How does a small antibody grip a surface that mixes greasy side chains with polar rings? On 4-hydroxybenzoate synthetase (chorismate-pyruvate lyase) from Micromonospora, this site brings leucines, histidines, a tyrosine and an arginine together across helices, strands and loops. A binder has to cover the hydrocarbon while finding partners for any polar groups it buries.

Target sequence: MRDATGVALGARPPGDDVETLFTRHFVAQASRPVGLLDVPVGGLHPGHRCLLATDGMVSTTLEAYHLEPIAAQPVSQGDARLDATDAHWLAVPSAATAFRRRVALRGAVSDTLYVVAESLLVPSRLPAGFGDAIDRFPSGLGAALLASGIESRRELLWFGAGTVPDWYPVAAGRHALQRTYRVVHGGEPVALITESFL

Starting nanobody: QVQLQESGGGLVQAGGSLRLSCAASGSTGLILMMGWYRQAPGKQRELVAHSSIGGIPTYADSVKGRFTISRDNAKNTVYLQMNSLKPEDTAVYYCNADTLEISLGSAMYWGQGTQVTVSS

Predicted complex (target, then binder):
């Protein structure tokens, strides 16, 4: 379609629009942790871009890509005192306690390690008994949220290349793509999740 | 698969210089980190230097100020300029890379190593 002057609608000038097109979906990219390094978006395989930018469950994307079920392997969980950065993004006082859950996502058939993930949950903002529900779902937090029926959305904060977390020592020292997002329910953050893709 | 090919090792007098190179081939994804480890006889392998995809270096304390790592992303090649060499720098130097994989994860690769010998 063309306007009255014959200029093609949808034509764009050249520039950095590709990087902005992708990165605009990460609402806090400028606030990313110091150790999380920028990666050139144009150099990423399309599968990586889709995995980073999904506002759905990464387990679904991995199942679709690899054609095998993805299972969550619990590593640890329990109450954790938030640092100031995590408290800020969860919109809670800086001394607040969250429920921290650490999992590895593996191919159920291949036993391939795909993701190590840490979730910080604000239990007071979630339905009673939600913690017990998480343990019943093989795919972890995402599946529990879906099955709970609570309305929620995922808000992507930032992505980059970082070091695999210290709490998963079998992969310690490796570098991986990472993303962090919030789960928002009723206008409030209920979870802060960081995923490292292996 | 990714293969790492080192070059530039050899024998040098104390106080001298060497420049190591490591080229990655076969990679179709981004290389997130490239760098160097070393292993002297009877010792554990230790980090010497890493360069991130953005060119940010990390150095072991023992080599700071003497070694400089640099990276050419267009050639998938990392360089280690080693100045003011000491006999304690004698080791096999291994190239190391973390790459993004088409499997949507990352993998770590190692070169076969190149000998650096610093005579007193």
């Amino acid at each position: 379609m063309r306007d009255a002057t014959g200029v093609a609608l949808g034509a764009r000038p050249p520039g950095d629009d590709v990087e902005t097109l992708f990165t605009r979906h990460f609402v806090a990219q400028a606030s990313r942790p110091v150790g999380l390094l920028d990666v050139p978006v144009g150099g990423l395989h399309p599968g990586h871009r889709c995995l980073l930018a999904t506002d759905g469950m990464v387990s679904t994307t991995l199942e679709a890509y690899h054609l095998e079920p993805i299972a969550a392997q619990p590593v640890s969980q329990g109450d954790a005192r938030l640092d100031a950065t995590d408290a800020h993004w969860l919109a809670v006082p800086s001394a607040a306690t969250a429920f921290r859950r650490r999992v590895a996502l593996r191919g159920a058939v291949s036993d391939t390690l795909y993701v190590v993930a840490e979730s910080l949950l604000v239990p007071s903002r979630l339905p009673a008994g939600f913690g017990d529900a998480i343990d019943r779902f093989p795919s972890g937090l995402g599946a529990a949220l879906l099955a709970s029926g609570i309305e929620s959305r995922r808000e992507l904060l930032w992505f980059g290349a970082g070091t695999v977390p210290d709490w998963y020592p079998v992969a310690a020292g490796r570098h991986a793509l990472q993303r962090t997002y919030r789960v928002v329910h009723g206008g409030e953050p209920v979870a802060l999740i960081t995923e490292s893709f292996l | 698969q990714v293969q790492l090919q080192e070059s530039g090792g050899g024998l040098v007098q104390a106080g001298g210089s060497l420049r190591l190179s490591c080229a990655a081939s076969g990679s179709t994804g981004l290389i997130l980190m490239m760098g160097w480890y070393r292993q002297a006889p009877g010792k554990q392998r230790e980090l010497v230097a890493h360069s991130s995809i953005g060119g940010i270096p990390t150095y072991a304390d023992s080599v700071k100020g003497r070694f400089t790592i640099s990276r050419d992303n267009a050639k998938n090649t990392v360089y280690l300029q080693m100045n003011s060499l000491k006999p304690e720098d004698t080791a096999v130097y291994y190239c190391n890379a973390d790459t993004l994989e088409i499997s949507l994860g990352s993998a770590m690769y190692w070169g076969q190593g190149t000998q650096v010998t610093v005579s007193s």

Every structure and binding verdict here comes from computation, not experiment. Residues are numbered sequentially along each chain rather than by an antibody scheme, and CDR1 to CDR3 are the nanobody's binding loops. The starting design is the first lead.

## Trial 1: CDR3 positions 100 and 105

Is predicted binding lower or higher after L100I and G105S?

Result: Lower. In the current lead, binder Leu100 rests against target His48 and Leu177, while Gly105 grazes target His48, Phe197 and Leu198. The variant cannot be placed reliably. Isoleucine branches closer to the backbone and serine is less flexible than glycine, so either could disturb the loop.

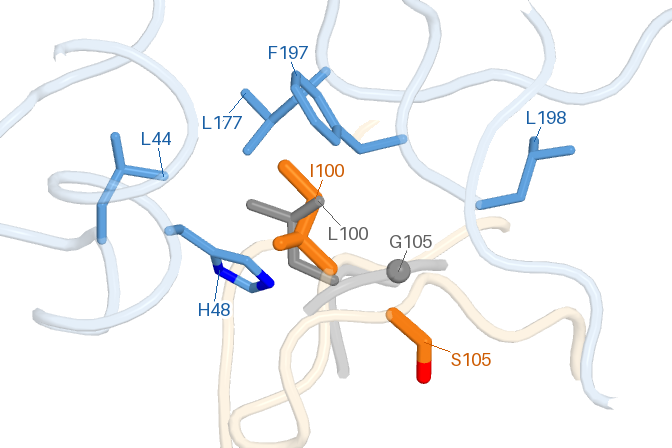
L100I and G105S near target His48, Leu177, Phe197 and Leu198, with old side chains gray, new ones orange and target residues blue. Here and below, any dashes link polar atoms that lie close in one sampled model; the description keeps to bonds found in a majority of the models.

## Trial 2: Positions 32 and 98

Would L32F with D98Y be a step backward?

Result: Yes, modelled binding worsens. Binder Leu32 in CDR1 touches target Ala161, His175 and Ala176. Binder Asp98 in CDR3 hydrogen-bonds to both the ring and backbone of target His175. The variant's position is uncertain; two aromatic rings may crowd this spot, and tyrosine cannot reproduce a carboxylate's bonding.

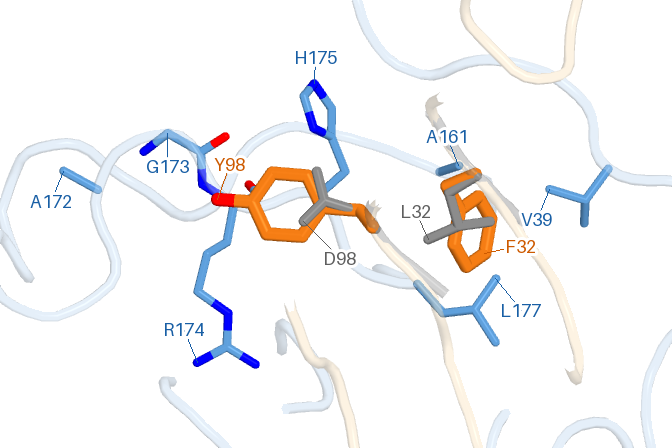
L32F and D98Y laid onto the earlier pose, near target Ala161, Arg174 and His175.

## Trial 3: CDR3 position 106

What is the call on S106R: keep, cut or indifferent?

Result: Cut; predicted binding worsens. Binder Ser106 bonds to target Arg174 through its backbone and to the backbone of target His175 through its hydroxyl. Arginine yields no dependable binding geometry, plausibly because it puts a long, positive side chain beside the target's own arginine.

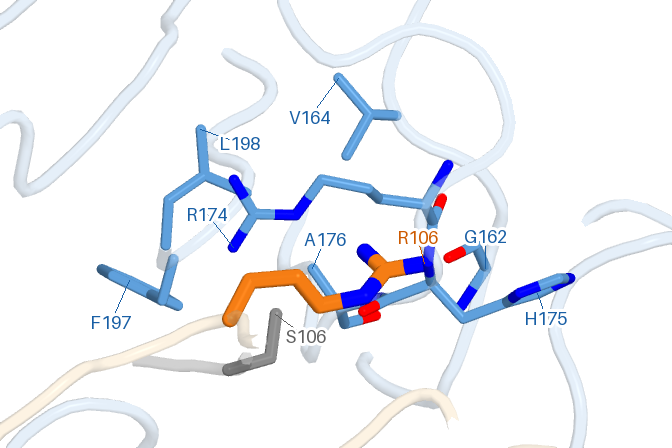
S106R laid onto the earlier pose, near target Arg174, His175 and Leu198.

## Trial 4: CDR1 and CDR3

Do L30E, D98W, I102R and L104F together weaken binding?

Result: Yes, they are predicted to. Binder Leu30 covers target Pro40 and Gly43, Ile102 leans on target His45, and Leu104 nestles among target Gly47, His48, Leu51 and Tyr65. The mutations bring charge or bulk to these contacts and remove the binder's Asp98 carboxylate. No clear arrangement emerges, and no single mutation can be blamed.

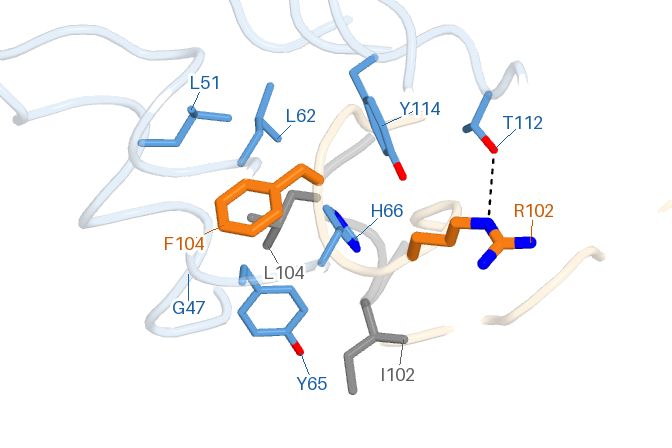
L104F and I102R near target Gly47, Leu51, Tyr65 and His66.

## Trial 5: Positions 32 and 103

Which binds more strongly, the current lead or its L32S, S103Y variant?

Result: The current lead, by prediction. Serine offers little of the hydrocarbon that binder Leu32 lays against the target's strands. Tyrosine adds a large ring at binder Ser103, whose backbone bonds to target His66. Either could matter, but the variant's placement is too uncertain to tell.

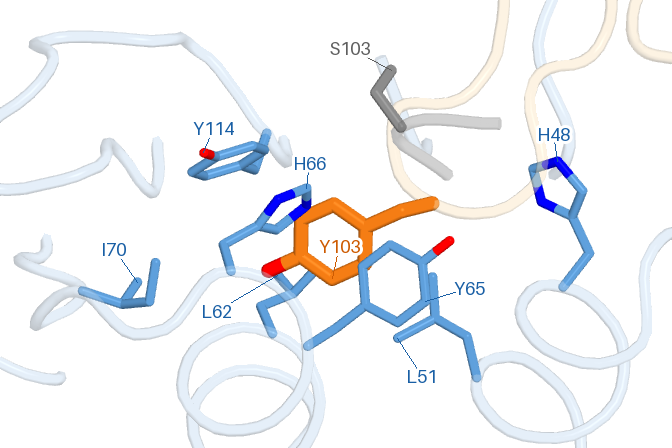
S103Y laid onto the earlier pose, near target His48, Tyr65 and His66.

## Trial 6: Positions 30 and 102

Does the L30M, I102S variant outperform the current lead?

Result: It does in the model, and becomes the current lead. Binder Met30 keeps leucine's contacts with target Pro40 and Gly43 and also reaches Val39 and Leu44. Binder Ser102 gives up packing on target His45 but retains the backbone bond to target Tyr65. Methionine's longer, flexible chain may explain the gain, though neither mutation is tested alone.

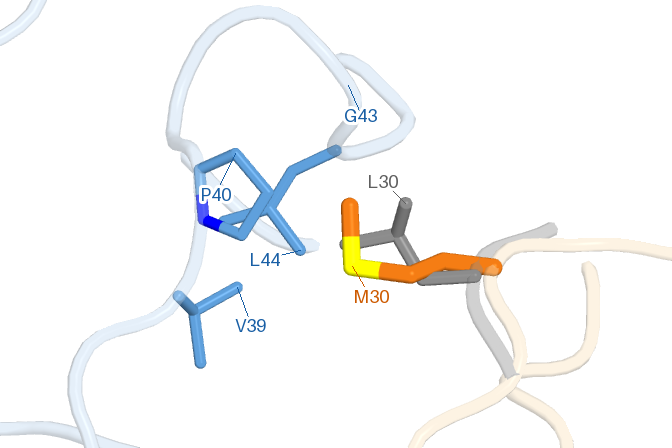
L30M beside target Val39, Pro40, Gly43 and Leu44.

## Trial 7: CDR2 and CDR3

Is binding lower or higher after I53Y, E101Y, S102Y and S103V?

Result: Much lower, as computed. Binder Ile53 only brushes the target loop from Leu37 to Pro40. Binder residues 101, 102 and 103 use their backbones to bond to target His48, Tyr65 and His66, respectively. The variant finds no convincing fit, perhaps because bulkier side chains obstruct that close backbone approach.

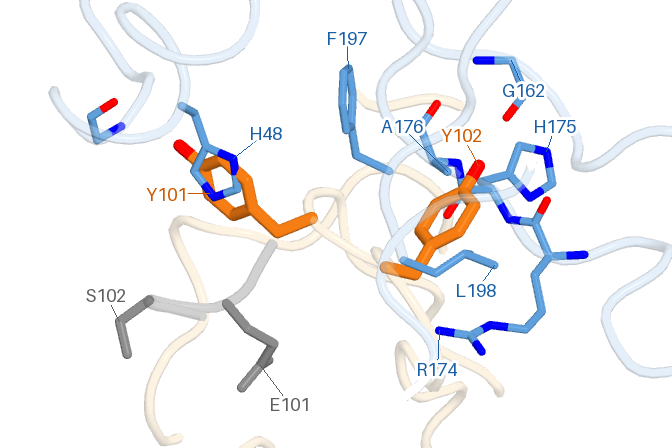
E101Y and S102Y laid onto the earlier pose, near target His45, His48 and Arg174.

## Trial 8: CDR1 position 32

Would L32V set this binder back?

Result: Yes, expected binding falls. Binder Leu32 sits against target His175 and Ala176, and with valine the complex is poorly defined. Valine is also hydrophobic but shorter, which suggests that leucine's reach and shape matter. The earlier phenylalanine and serine variants agree, although both carry a second mutation.

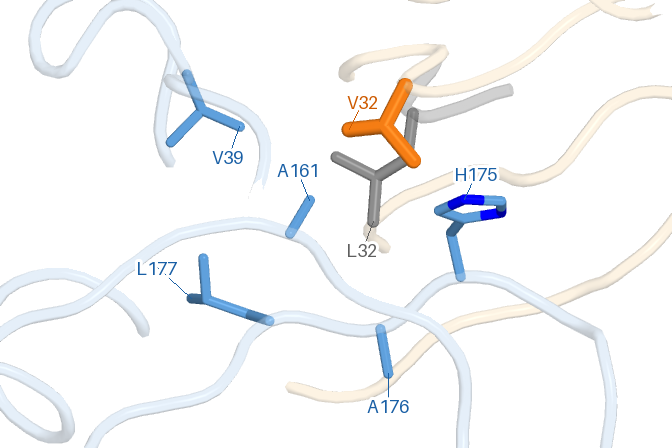
L32V near target Ala161, His175 and Ala176.

## Trial 9: Positions 33 and 56

Keep, cut or indifferent on M33H with I56F?

Result: Cut; predicted binding drops sharply. Binder Met33 in CDR1 lies against target His175, and binder Ile56 in CDR2 against target Leu37. The model cannot settle on a position for the variant. Flat, rigid rings may fit these contacts less well than aliphatic chains do.

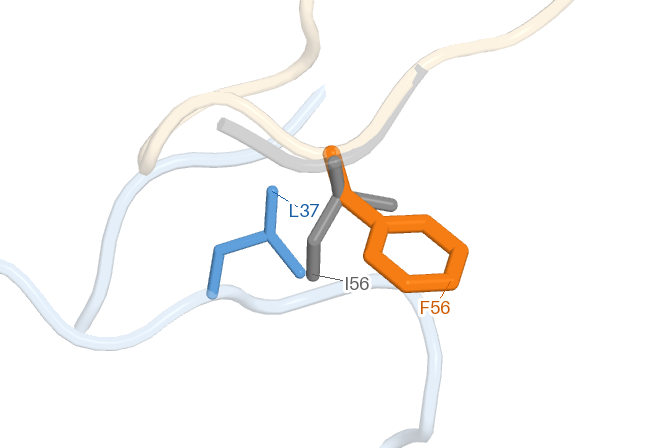
I56F laid onto the earlier pose, beside target Leu37.

## Trial 10: CDR2 position 52

Does S52Q weaken binding?

Result: No, it strengthens modelled binding, and the variant becomes the current lead. Binder Ser52 hardly reaches target Leu37. Glutamine packs against both target Leu37 and His175 and hydrogen-bonds to the histidine. Its length and amide tip appear to outweigh the accompanying loss of contact between binder Ile56 and target Leu37.

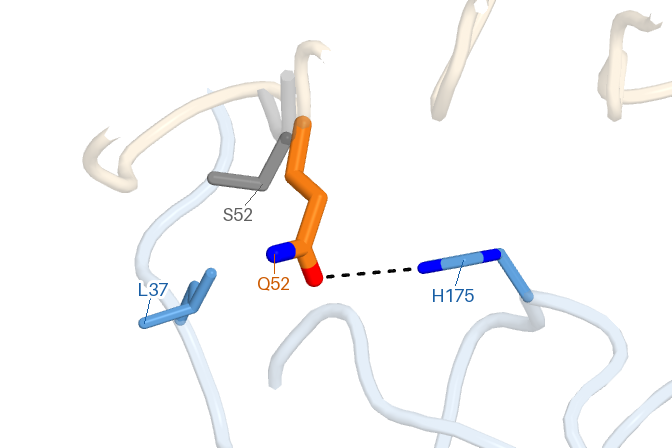
S52Q beside target Leu37 and His175.

## Trial 11: CDR2 positions 52 and 54

Which ranks higher, the current lead or its Q52E, G54H variant?

Result: The current lead is predicted to bind far more strongly. Binder Glu52 still touches target Leu37 but loses both packing and hydrogen bonding with target His175. Binder His54 gains a bond to the backbone of target Asp38, which glycine only skims. The neutral amide seems better suited here than a carboxylate, although replacing glycine could also strain the loop.

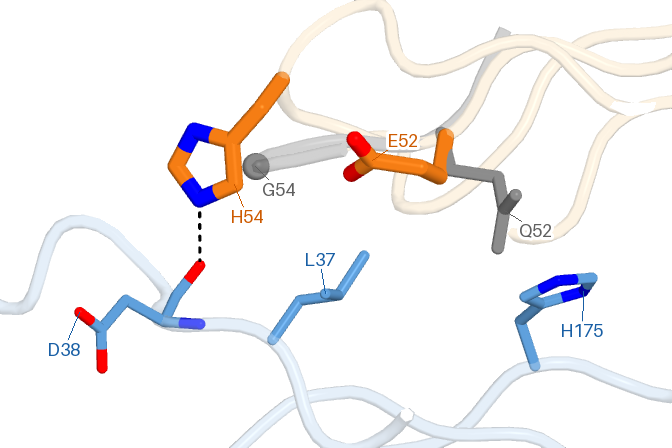
Q52E and G54H near target Leu37, Asp38 and His175.

## Trial 12: CDR3 position 106

Is it fair to say that S106A outperforms the current lead?

Result: No, its computed binding is much weaker. Binder Ala106 keeps the backbone bond to target Arg174 and gains contact with target Leu198, but has no hydroxyl for the backbone of target His175. In this version of the loop, the new packing apparently cannot repay that lost bond.

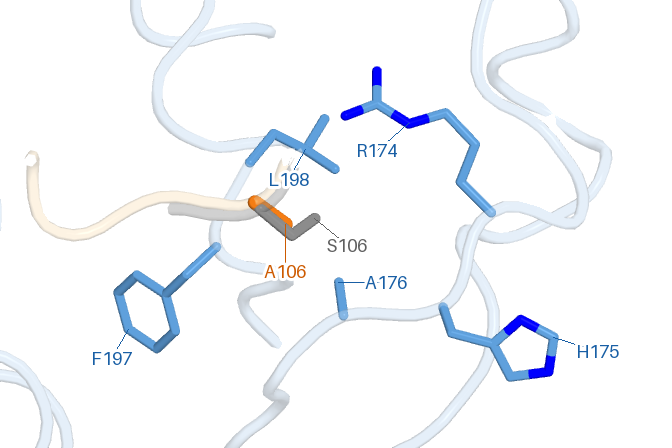
S106A near target Arg174, His175 and Leu198.

## Trial 13: Along CDR3

Is binding lower or higher after S102P, S103G, S106A and M108Q?

Result: Predicted binding is higher, and all four pass into the current lead. Binder Pro102 loses the bond to target Tyr65 and only grazes target His45. The backbone of binder Gly103 bonds to target His45 and His48 instead of His66. Binder Ala106 again trades its hydroxyl bond for contact with target Leu198, and Gln108 rests on target Arg174 as methionine did.

Elsewhere in the binder, the backbones of Leu104 and Gly105 gain bonds to target His48, Glu101 loses its own, and Asp98 gains contact with target Arg174. Proline and glycine may reshape the loop enough to accommodate an alanine that is costly alone, but the credit belongs to the set.

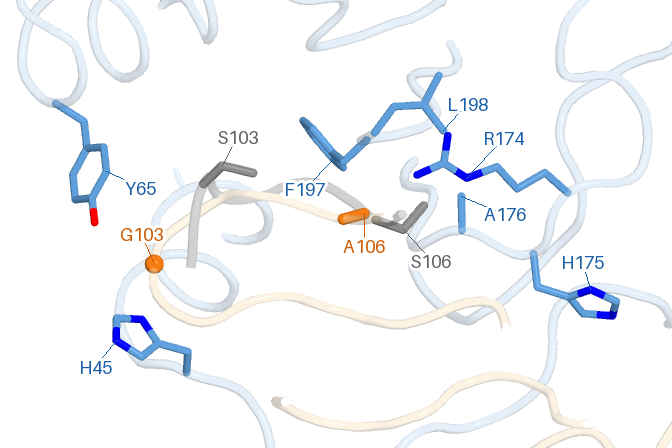
S106A and S103G near target His45, Tyr65, Arg174, His175 and Leu198.

## Trial 14: CDR3 position 99

Would T99V be a step backward?

Result: No, predicted binding stands about still, so the current lead is unchanged. Neither threonine nor the similarly shaped valine touches the target consistently. Bonds to target His48 merely shuffle: binder Glu101 regains one, Gly103 adds a backbone-to-backbone bond, and Leu104 loses one.

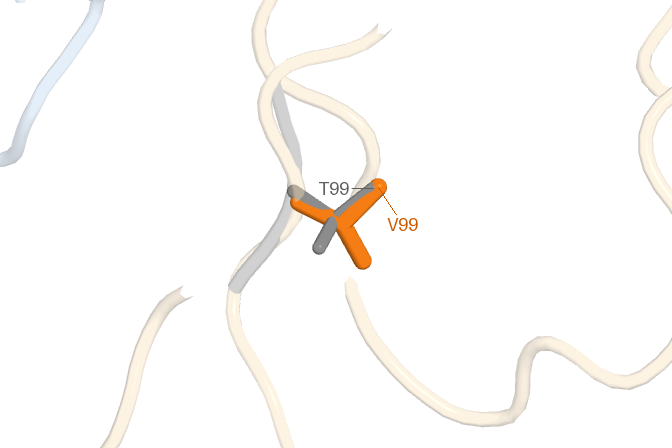
T99V, with no target residue close enough to be drawn.

## Trial 15: CDR1 and CDR3

What is the call on M30E, L100D, G103R and L104F?

Result: Cut; modelled binding is far worse, with no trustworthy pose. Acids replace binder Met30 and Leu100, which both cover hydrophobic target residues. Arginine replaces binder Gly103 beside target His45 and His48, and phenylalanine enlarges binder Leu104 against target Gly47, Leu51 and Tyr65. Buried charge and crowding are both plausible causes.

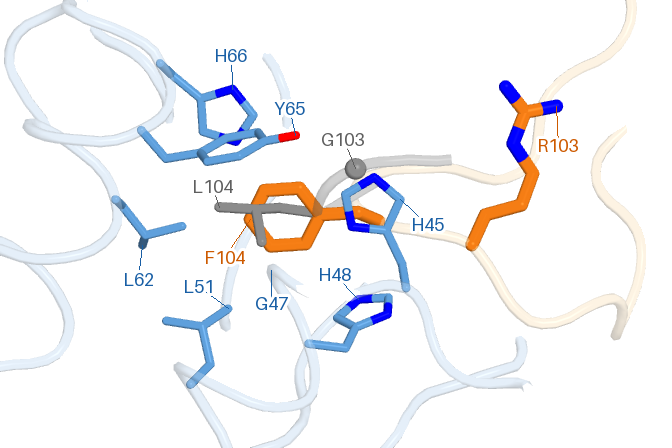
L104F and G103R near target His45, Gly47, His48, Leu51 and Tyr65.

## Trial 16: Positions 28 and 99

Do T28I and T99V weaken binding?

Result: No, predicted binding improves, and both join the current lead. Neither position holds a steady target contact before or after. Binder Glu101 regains its bond to target His48, Leu104 loses its own, and Met30 leaves target Val39. These shifts do not explain the gain. Since T99V alone is neutral, T28I in CDR1 seems to contribute, by itself or through the pairing.

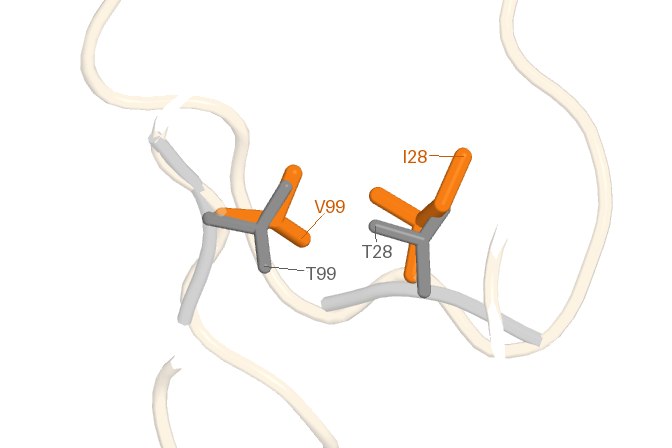
T28I and T99V, with no target residue close enough to be drawn.

## Trial 17: CDR1 and CDR3

Which binds more strongly, the current lead or a variant with M30W, L32N, G103S and L104Q?

Result: The current lead, by a wide predicted margin. Tryptophan adds bulk where binder Met30 meets target Pro40, Gly43 and Leu44. Polar amides replace the packing leucines at binder positions 32 and 104, and serine may restrict the turn at binder Gly103. Without a reliable placement for the variant, these effects cannot be separated.

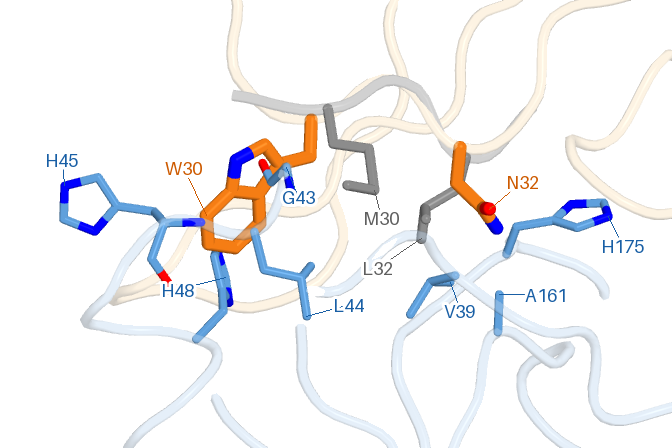
M30W and L32N laid onto the earlier pose, near target Gly43, Leu44, Ala161 and His175.

## What does this target want from a binder?

The best design comes from trial 16 and carries T28I, L30M, S52Q, T99V, I102P, S103G, S106A and M108Q relative to the start. Its interface is modelled with confidence, and its predicted binding is far better than the starting nanobody's.

Final nanobody: QVQLQESGGGLVQAGGSLRLSCAASGSIGMILMMGWYRQAPGKQRELVAHSQIGGIPTYADSVKGRFTISRDNAKNTVYLQMNSLKPEDTAVYYCNADVLEPGLGAAQYWGQGTQVTVSS

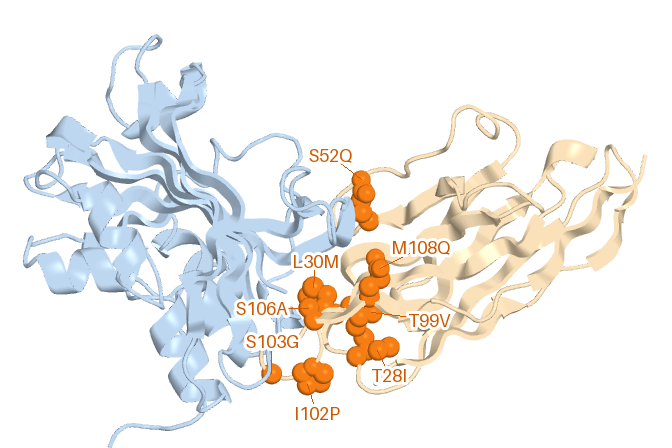
The whole final complex, with the target pale blue, the binder pale orange and side chains that differ from the start as orange spheres.

The predictions favor surrounding target His175 with both packing and hydrogen bonds. Binder Leu32 and Met33 supply hydrophobic contact, while the Gln52 amide and Asp98 carboxylate supply polar partners. Single mutations support leucine over valine at 32 and glutamine over serine at 52.

They also favor aliphatic or methionine side chains on the target's greasy patches: binder Met30 and Ile53 around target Pro40, binder Leu100 against target His48 and Leu177, and binder Leu104 against target Gly47, Leu51 and Tyr65. Target His45 and His48 are met by the CDR3 backbone, with the binder's Pro102, Gly103 and Gly105 in the preferred loop. At binder position 106, serine is favored in the earlier loop, and alanine succeeds only alongside the other CDR3 mutations.

The predictions discourage arginine at binder position 106 and, less certainly because the mutations come in groups, aromatic or charged replacements along CDR3 and polar substitutes for the packing leucines.